# A helical minibinder against Arabidopsis peroxygenase 7

A phenylalanine projects from a hydrophobic helix of probable peroxygenase 7 from Arabidopsis thaliana, where the second and third helices of a 71-residue minibinder meet around its ring. All structures and effects described here are computed, by modelling each complex and assessing its interface, and none has been measured.

Target sequence: MSHQTVALASKAKSPKPKRGKLDKEKMTALEKHVSFFDRNKDGTVYPWETYQGFRALGTGRLLAAFVAIFINMGLSKKTRPGKGFSPLFPIDVKNSHLCMHGSDTDVYDDDGRFVESKFEEIFNKHARTHKDALTAEEIQKMLKTNRDPFDITGWLSDYGEWKILHTLAQDKNGLLSEKSVRAIYDGSLFHQLEKKRSSSSSRGKKQKLP

Starting binder sequence: SMRDYLVSESVSMAEKAKEEIRKNDDVSEREKNLLYDLLDLMVISAQDDDSVGDIGEVLYALSFTYFLLAN

Co-folded model of the target and the binder:
Amino acid sequence: MSHQTVALASKAKSPKPKRGKLDKEKMTALEKHVSFFDRNKDGTVYPWETYQGFRALGTGRLLAAFVAIFINMGLSKKTRPGKGFSPLFPIDVKNSHLCMHGSDTDVYDDDGRFVESKFEEIFNKHARTHKDALTAEEIQKMLKTNRDPFDITGWLSDYGEWKILHTLAQDKNGLLSEKSVRAIYDGSLFHQLEKKRSSSSSRGKKQKLP
Amino acid sequence: SMRDYLVSESVSMAEKAKEEIRKNDDVSEREKNLLYDLLDLMVISAQDDDSVGDIGEVLYALSFTYFLLAN
């Protein structure tokens, strides 16, 4: 039980390098989520790939462009330790777990893997109005409760990301269902939404409004 | 100071971007409201940061956003 106390002190100064190409079976839930936007599958998400991803989800052009800038600016530097500023804000997919900080819900572990019990805690603690859905107010309370006062910019980034996700995934009553939140965290929601839109238009390509 | 200048420019650029968004009749009110909220978060991030480099990145992103809106 106490064998590891001494070893911990000797390893404090270097972060574990999380790199390499994971096959599909070993890709973490967070990596699956971010890889949706890696449209050419080169392991790097540029803002135009983020834009293409949001367009595939059905957003308007302006929102997709802005969110691409917002997300890439917020995540790029964190995924590129030891690499300076890059004006195109690239996101390294394999390093997406490095974007996690104290304001997170802990639903992703330190390696970006989905933690079922932490996900269940979100709903046990915050779903007071509906057992299997969150209101916008409950989401805001959750984010405030999880705020790390030493990581204001991380909390603001998380708040913006949740606003985006709520806008995309809310039902007709403005509720974010447990199923939708689970699909966001396990990396499947964006793939599901893209597939649904592709299927509905696949029999004959139809021009969407410009 | 350099920091104060970059924060002030970030606020100004975010307001210019909001005005371009407000004028755009092809954007739904729901999407406009999200865009306003996100622009406000970018400005708050710049106001709360002590790093001139980080604030410069926010100003760069806001300026690029405004350029895209204006074209």

That phenylalanine is the target's F66. All mutations are in the binder, and each mutant is built on and compared with the best design so far, initially the starting sequence.

## Across helices 2 and 3

The first mutant combines L38->M in helix 2 with E57->Y, Y60->M and L69->M in helix 3. Originally, L38 lies among target F66, F70, G160 and I164, E57 pairs with target K77, Y60 rests on target P87 and F89, and L69 touches target L62. The set is predicted to destabilize the complex and is dropped. No reliable binding arrangement emerges, so the cause cannot be traced.

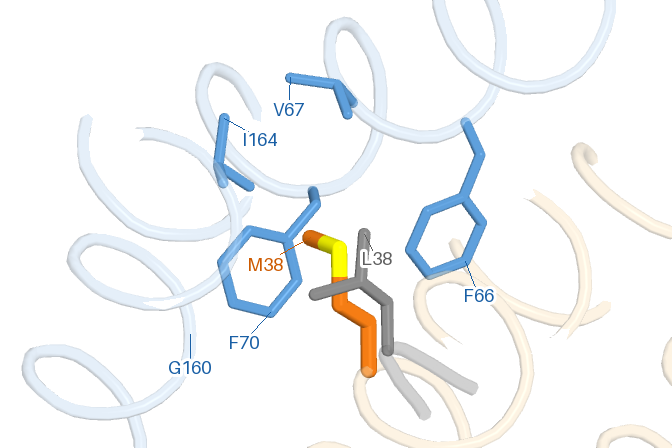
L38->M, with the old side chain gray, the new one orange, and target F66, V67, F70, G160 and I164 blue. These views use one predicted model apiece and draw its polar contacts as dashes; the discussion ignores those that don't recur across predictions.

R30->Q, L41->F, M42->V and E57->Q come together. They alter the K77 partner and three helix 2 residues: R30, hydrogen-bonded to the target's T167 backbone, L41, against target Y159, and M42, against target F66, F70 and M73. Destabilization is predicted, and the starting design stays. The binder shifts, bringing F41 and V42 onto target L156 and Q57 to target T153, while L38 leaves target F70 and I164. That lost packing may contribute, though no single mutation can be blamed.

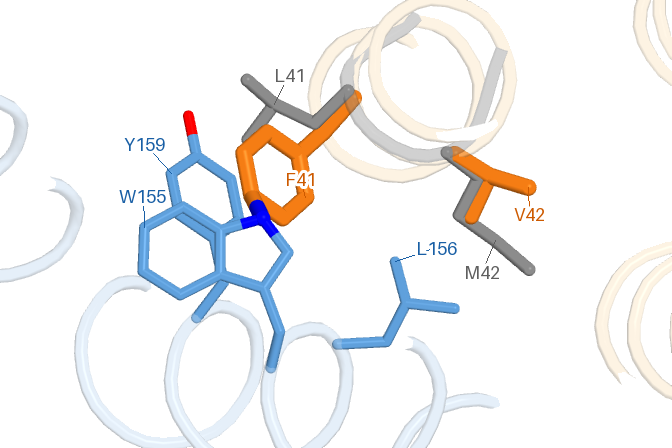
L41->F and M42->V near target W155, L156 and Y159, with the old binder laid onto the new pose.

Another mutant carries L39->T, I44->Q, E57->D and V58->I, at positions that touch target F66, L156, K77 and, faintly, M73, respectively. It is predicted to destabilize the complex and is set aside. The binder cannot be placed with confidence, so the cost of making two hydrophobic contacts polar is only a possible explanation.

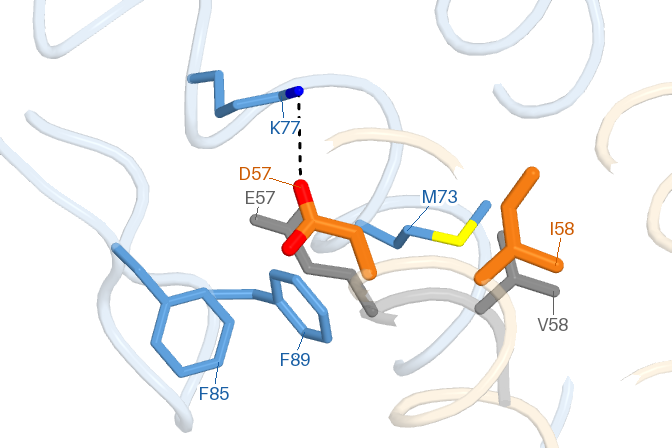
E57->D and V58->I beside target M73, K77, F85 and F89.

S45->Y enlarges a helix 2 serine that grazes target T153 and L156. Predicted stability is essentially unchanged, and serine stays. The tyrosine reaches target R147, I152 and W155 and hydrogen-bonds to the D148 backbone. However, the binder moves and its L38 loses target F70, G160 and I164, so a gain at the edge may be cancelled at the centre.

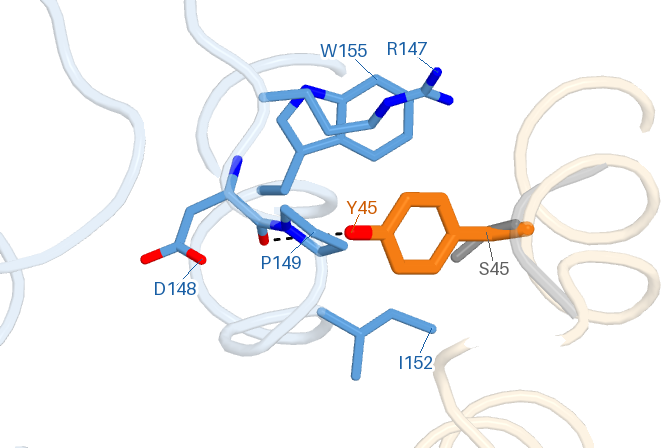
S45->Y with target R147, D148, I152 and W155, the old binder superimposed on the new pose.

E57->L replaces the glutamate that forms a salt bridge with target K77 and leans on target F85. The prediction is neutral, and the mutation is not kept. Leucine lies against target F85 and F89, while binder Y60 loses its hydrogen bond to target P87. Hydrophobic contact with the rings plausibly compensates for the missing polar interactions.

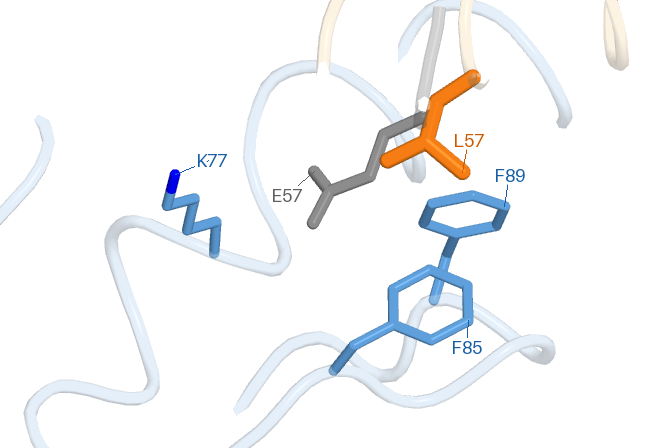
E57->L among target K77, F85 and F89.

R30->S shortens the arginine that reaches the backbone of target T167 from early in helix 2. This is predicted to destabilize the complex, so arginine remains. The model yields no dependable placement, but serine may simply be too short to reach the target from here.

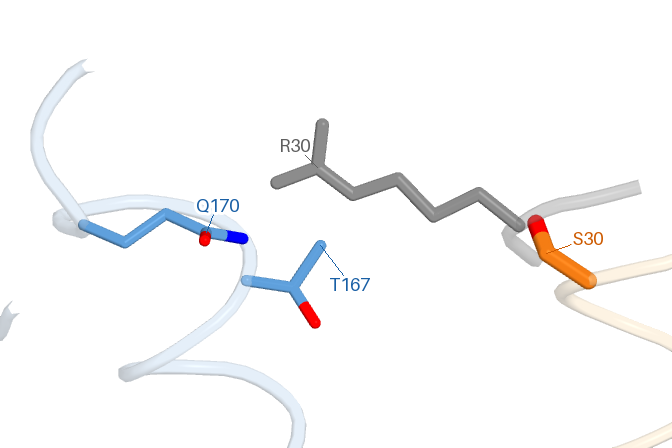
R30->S near target T167 and Q170.

## The central hydrophobic surface and its polar borders

In helix 3, T65->M changes a threonine that sits against target F66. The mutation is predicted to stabilize the complex greatly, and this mutant becomes the best design so far. Methionine spans target F66 and I69, and the neighbouring contacts rearrange: binder I21 meets F66 as L38 and M42 leave it, L38 gains target V67, and L41 gains target F70. A larger, wholly nonpolar side chain probably suits this surface better than threonine with its hydroxyl.

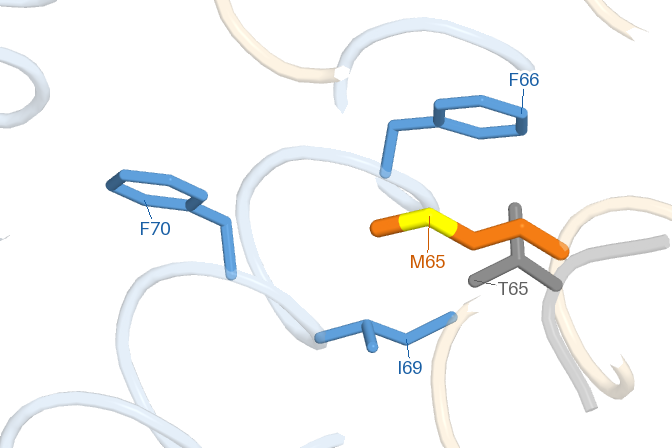
T65->M beside target F66, I69 and F70.

D54->Q removes the charge from a helix 3 aspartate that pairs with target K77. The modelled complex is destabilized, and aspartate is retained. Glutamine still hydrogen-bonds to the lysine, which suggests that the charge itself is useful, although binder R30 also loses its distant bond to target T167.

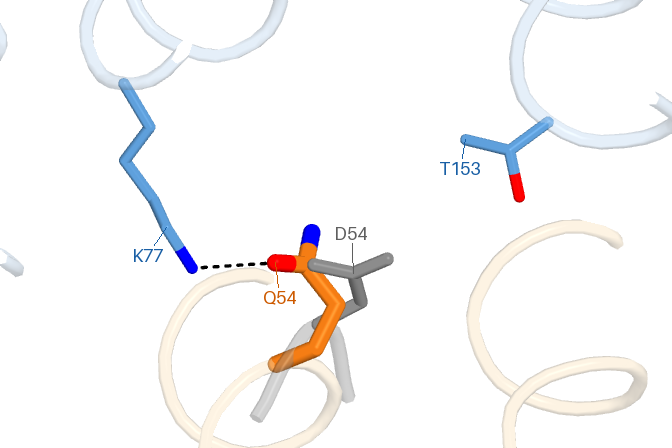
D54->Q with target K77 and T153.

R30->Q now appears alone, replacing an arginine that bonds to the target's T167 backbone and touches its Q170, L209 and P210. Computed stability hardly moves, and the mutation is not adopted. Glutamine keeps only the contacts with L209 and P210. Taken with the serine mutant, this suggests that reach matters more here than charge.

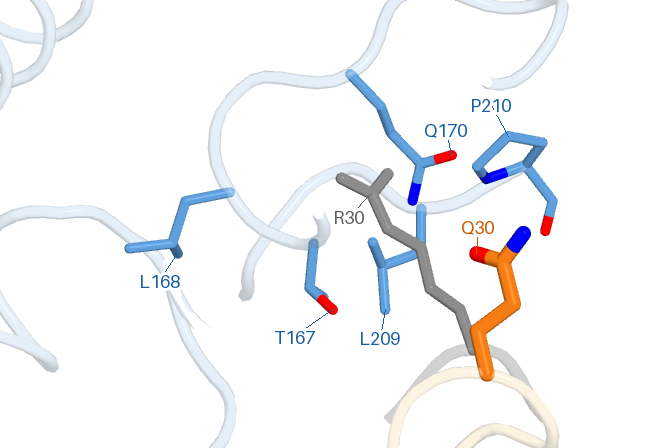
R30->Q near target T167, Q170, L209 and P210.

L41->I alters the branching of a helix 2 side chain lying against target F70 and Y159. Stabilization of the complex is predicted, and the mutation is carried forward alongside M65. Isoleucine keeps both contacts and adds target L156, so its shape probably fits this hydrophobic patch better at no extra volume.

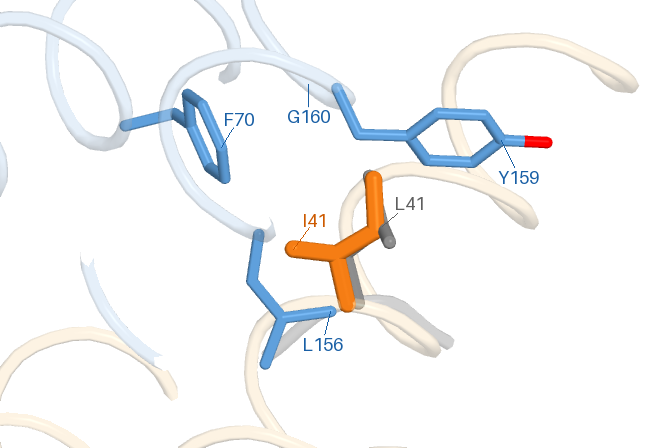
L41->I among target F70, L156, Y159 and G160.

## Helix 3 and the preceding loop

A61->I adds bulk where alanine touches target F89. It is predicted to destabilize the complex severely and is discarded. Isoleucine presses on target M73, which binder M42 no longer touches, and farther away binder I21 and L35 lose target F66 and L62, respectively. The site appears too tight to take a branched side chain without disturbing the surrounding packing.

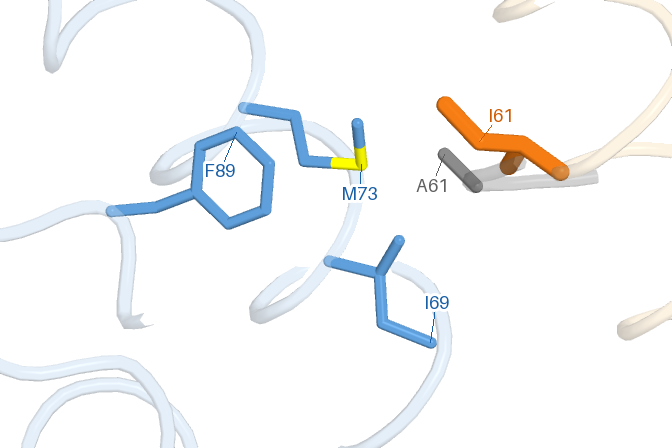
A61->I beside target I69, M73 and F89.

F64->L removes an aromatic ring resting on target I69. The complex is predicted to be about as stable as before, and phenylalanine stays. Leucine only brushes I69 and binder D54 loses its salt bridge, but binder D50 and V52 gain contact with target T153, perhaps balancing those losses.

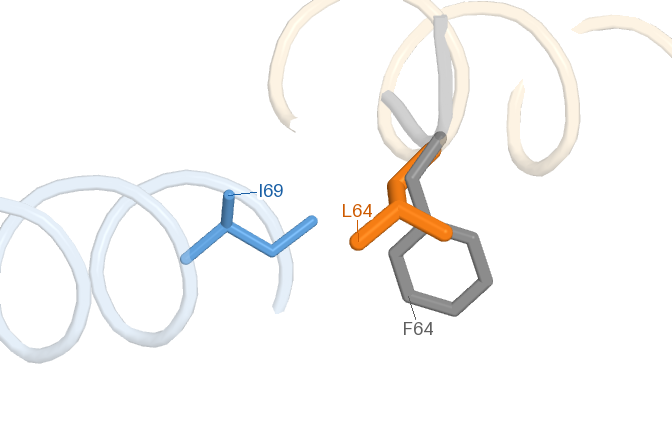
F64->L next to target I69.

D49->S lies in the loop between helices 2 and 3, where aspartate has no persistent target contact. The mutation is predicted to destabilize the complex and is rejected. Serine makes no lasting contact either, and the contacts elsewhere do not explain the result.

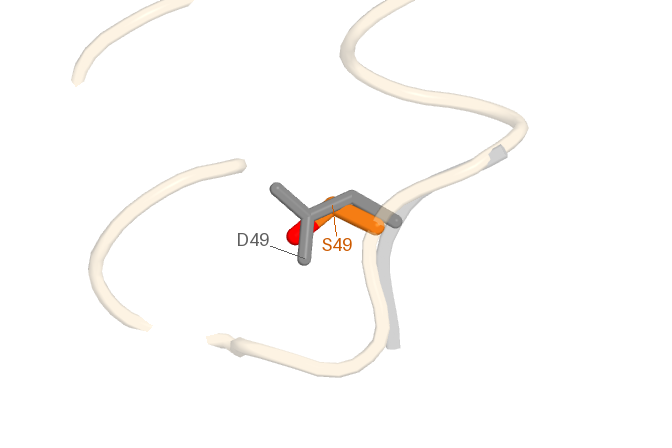
D49->S, with no target residue close enough to be drawn.

E57->T puts a short, branched residue in place of the glutamate engaging target K77 and F85. The prediction is a destabilized complex, so glutamate is kept. Threonine touches target M73 and F89 instead, and binder D54 also loses its salt bridge to K77. Unlike leucine earlier, threonine may offer too little hydrophobic surface to repay the lost charge pairing.

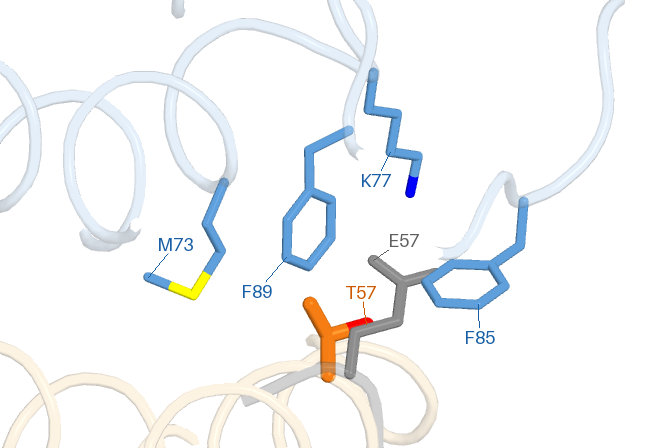
E57->T among target M73, K77, F85 and F89.

## Around target F66 and along helix 2

I21->V in helix 1 is combined with L35->M, D48->N and L69->A. Beforehand, I21, L35 and L69 all touch target F66, both leucines also meet target L62, and D48 lies against target I152. Together they are predicted to stabilize the complex slightly, and all four are carried forward. The new residues keep the same partners, except that A69 no longer reaches L62. These contacts neither explain the small gain nor single out a mutation.

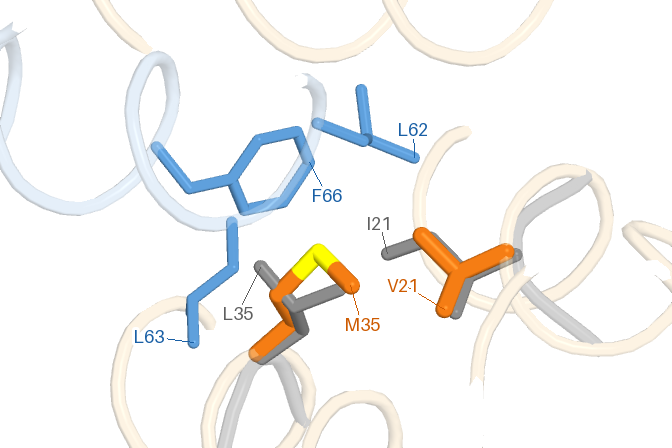
L35->M and I21->V beside target L62, L63 and F66.

S45->N modestly lengthens the serine that skims target T153 and L156. No appreciable change in stability is predicted, leaving serine in place. Asparagine settles against L156 while binder L38 loses target G160, possibly an even exchange.

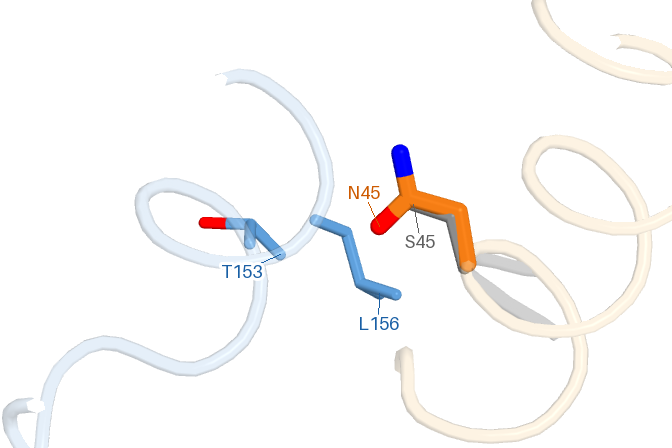
S45->N near target T153 and L156.

M65->I replaces the methionine spanning target F66 and I69. In the model this neither stabilizes nor destabilizes the complex noticeably, and methionine is retained. Isoleucine touches the same residues, suggesting that the position calls for nonpolar bulk more than for methionine specifically.

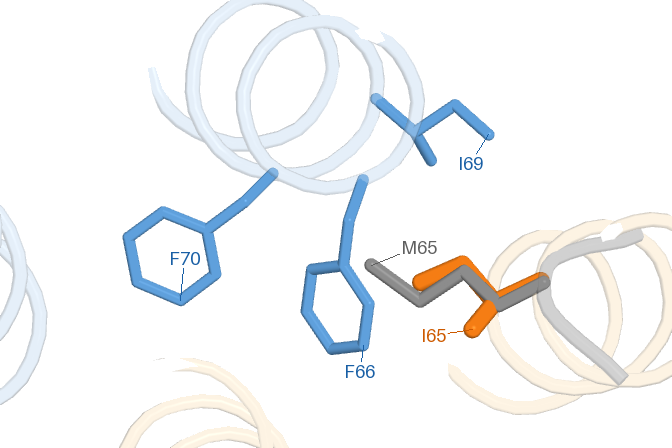
M65->I with target F66, I69 and F70.

R30->Q, E57->V, A61->P and F64->L jointly change residues that contact target T167, K77, F89 and I69, respectively. The combination is predicted to destabilize the complex and is not kept. Q30 preserves the backbone hydrogen bond and L64 still meets I69, but P61 moves onto target M73 and K77 loses its salt bridges to binder positions 54 and 57. Lost charge pairing and a proline within helix 3 are both plausible causes, which this mutant cannot separate.

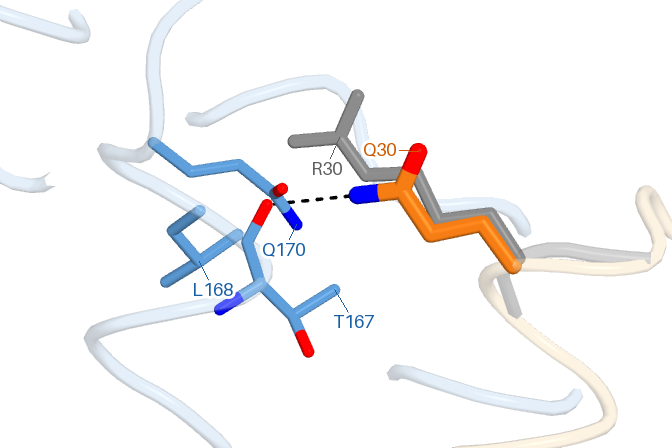
R30->Q beside target T167, L168 and Q170.

D37->Q neutralizes the helix 2 aspartate paired with target K163. Predicted stability stays level, and aspartate remains. Glutamine hydrogen-bonds to the lysine and still lies against it, which apparently suffices in place of this salt bridge.

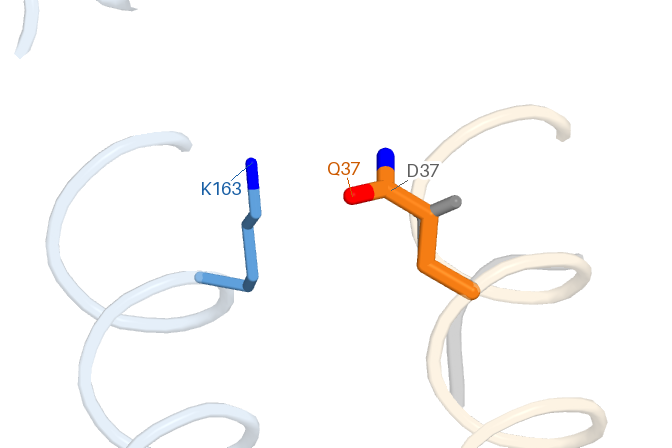
D37->Q next to target K163.

## The interface as a whole

The best design overall carries I21->V, L35->M, L41->I, D48->N, T65->M and L69->A. Together these are predicted to stabilize the complex greatly relative to the start, and the interface is modelled with confidence.

Final binder sequence: SMRDYLVSESVSMAEKAKEEVRKNDDVSEREKNLMYDLLDIMVISAQNDDSVGDIGEVLYALSFMYFLAAN

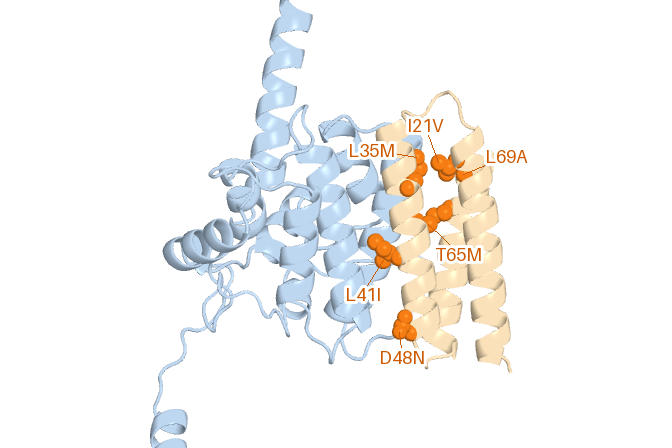
The final complex, with the target pale blue, the binder pale orange and side chains that differ from the start as orange spheres.

The predictions favor a continuous nonpolar face over the target helix that runs through L62, F66 and M73. Binder L34, M35, L38, L39 and M42 form much of that face, although none is varied alone. The clearest preferences are for methionine or isoleucine at binder position 65, covering target F66 and I69, and for isoleucine at 41, linking target F70, L156 and Y159. Binder position 61 favors a small alanine, next to Y60, which rests on the target loop containing P87.

At the borders, the predictions favor an acidic residue at binder position 54 facing target K77, glutamate or leucine at 57, and a long polar side chain such as arginine or glutamine at 30. Aspartate is preferred to serine at 49 for reasons that remain unclear, while positions 37, 45 and 64 tolerate the substitutions examined. The changes to avoid, on this computed evidence, are bulk and probably proline at 61, threonine at 57 or 65, serine at 30, and loss of the charge at 54.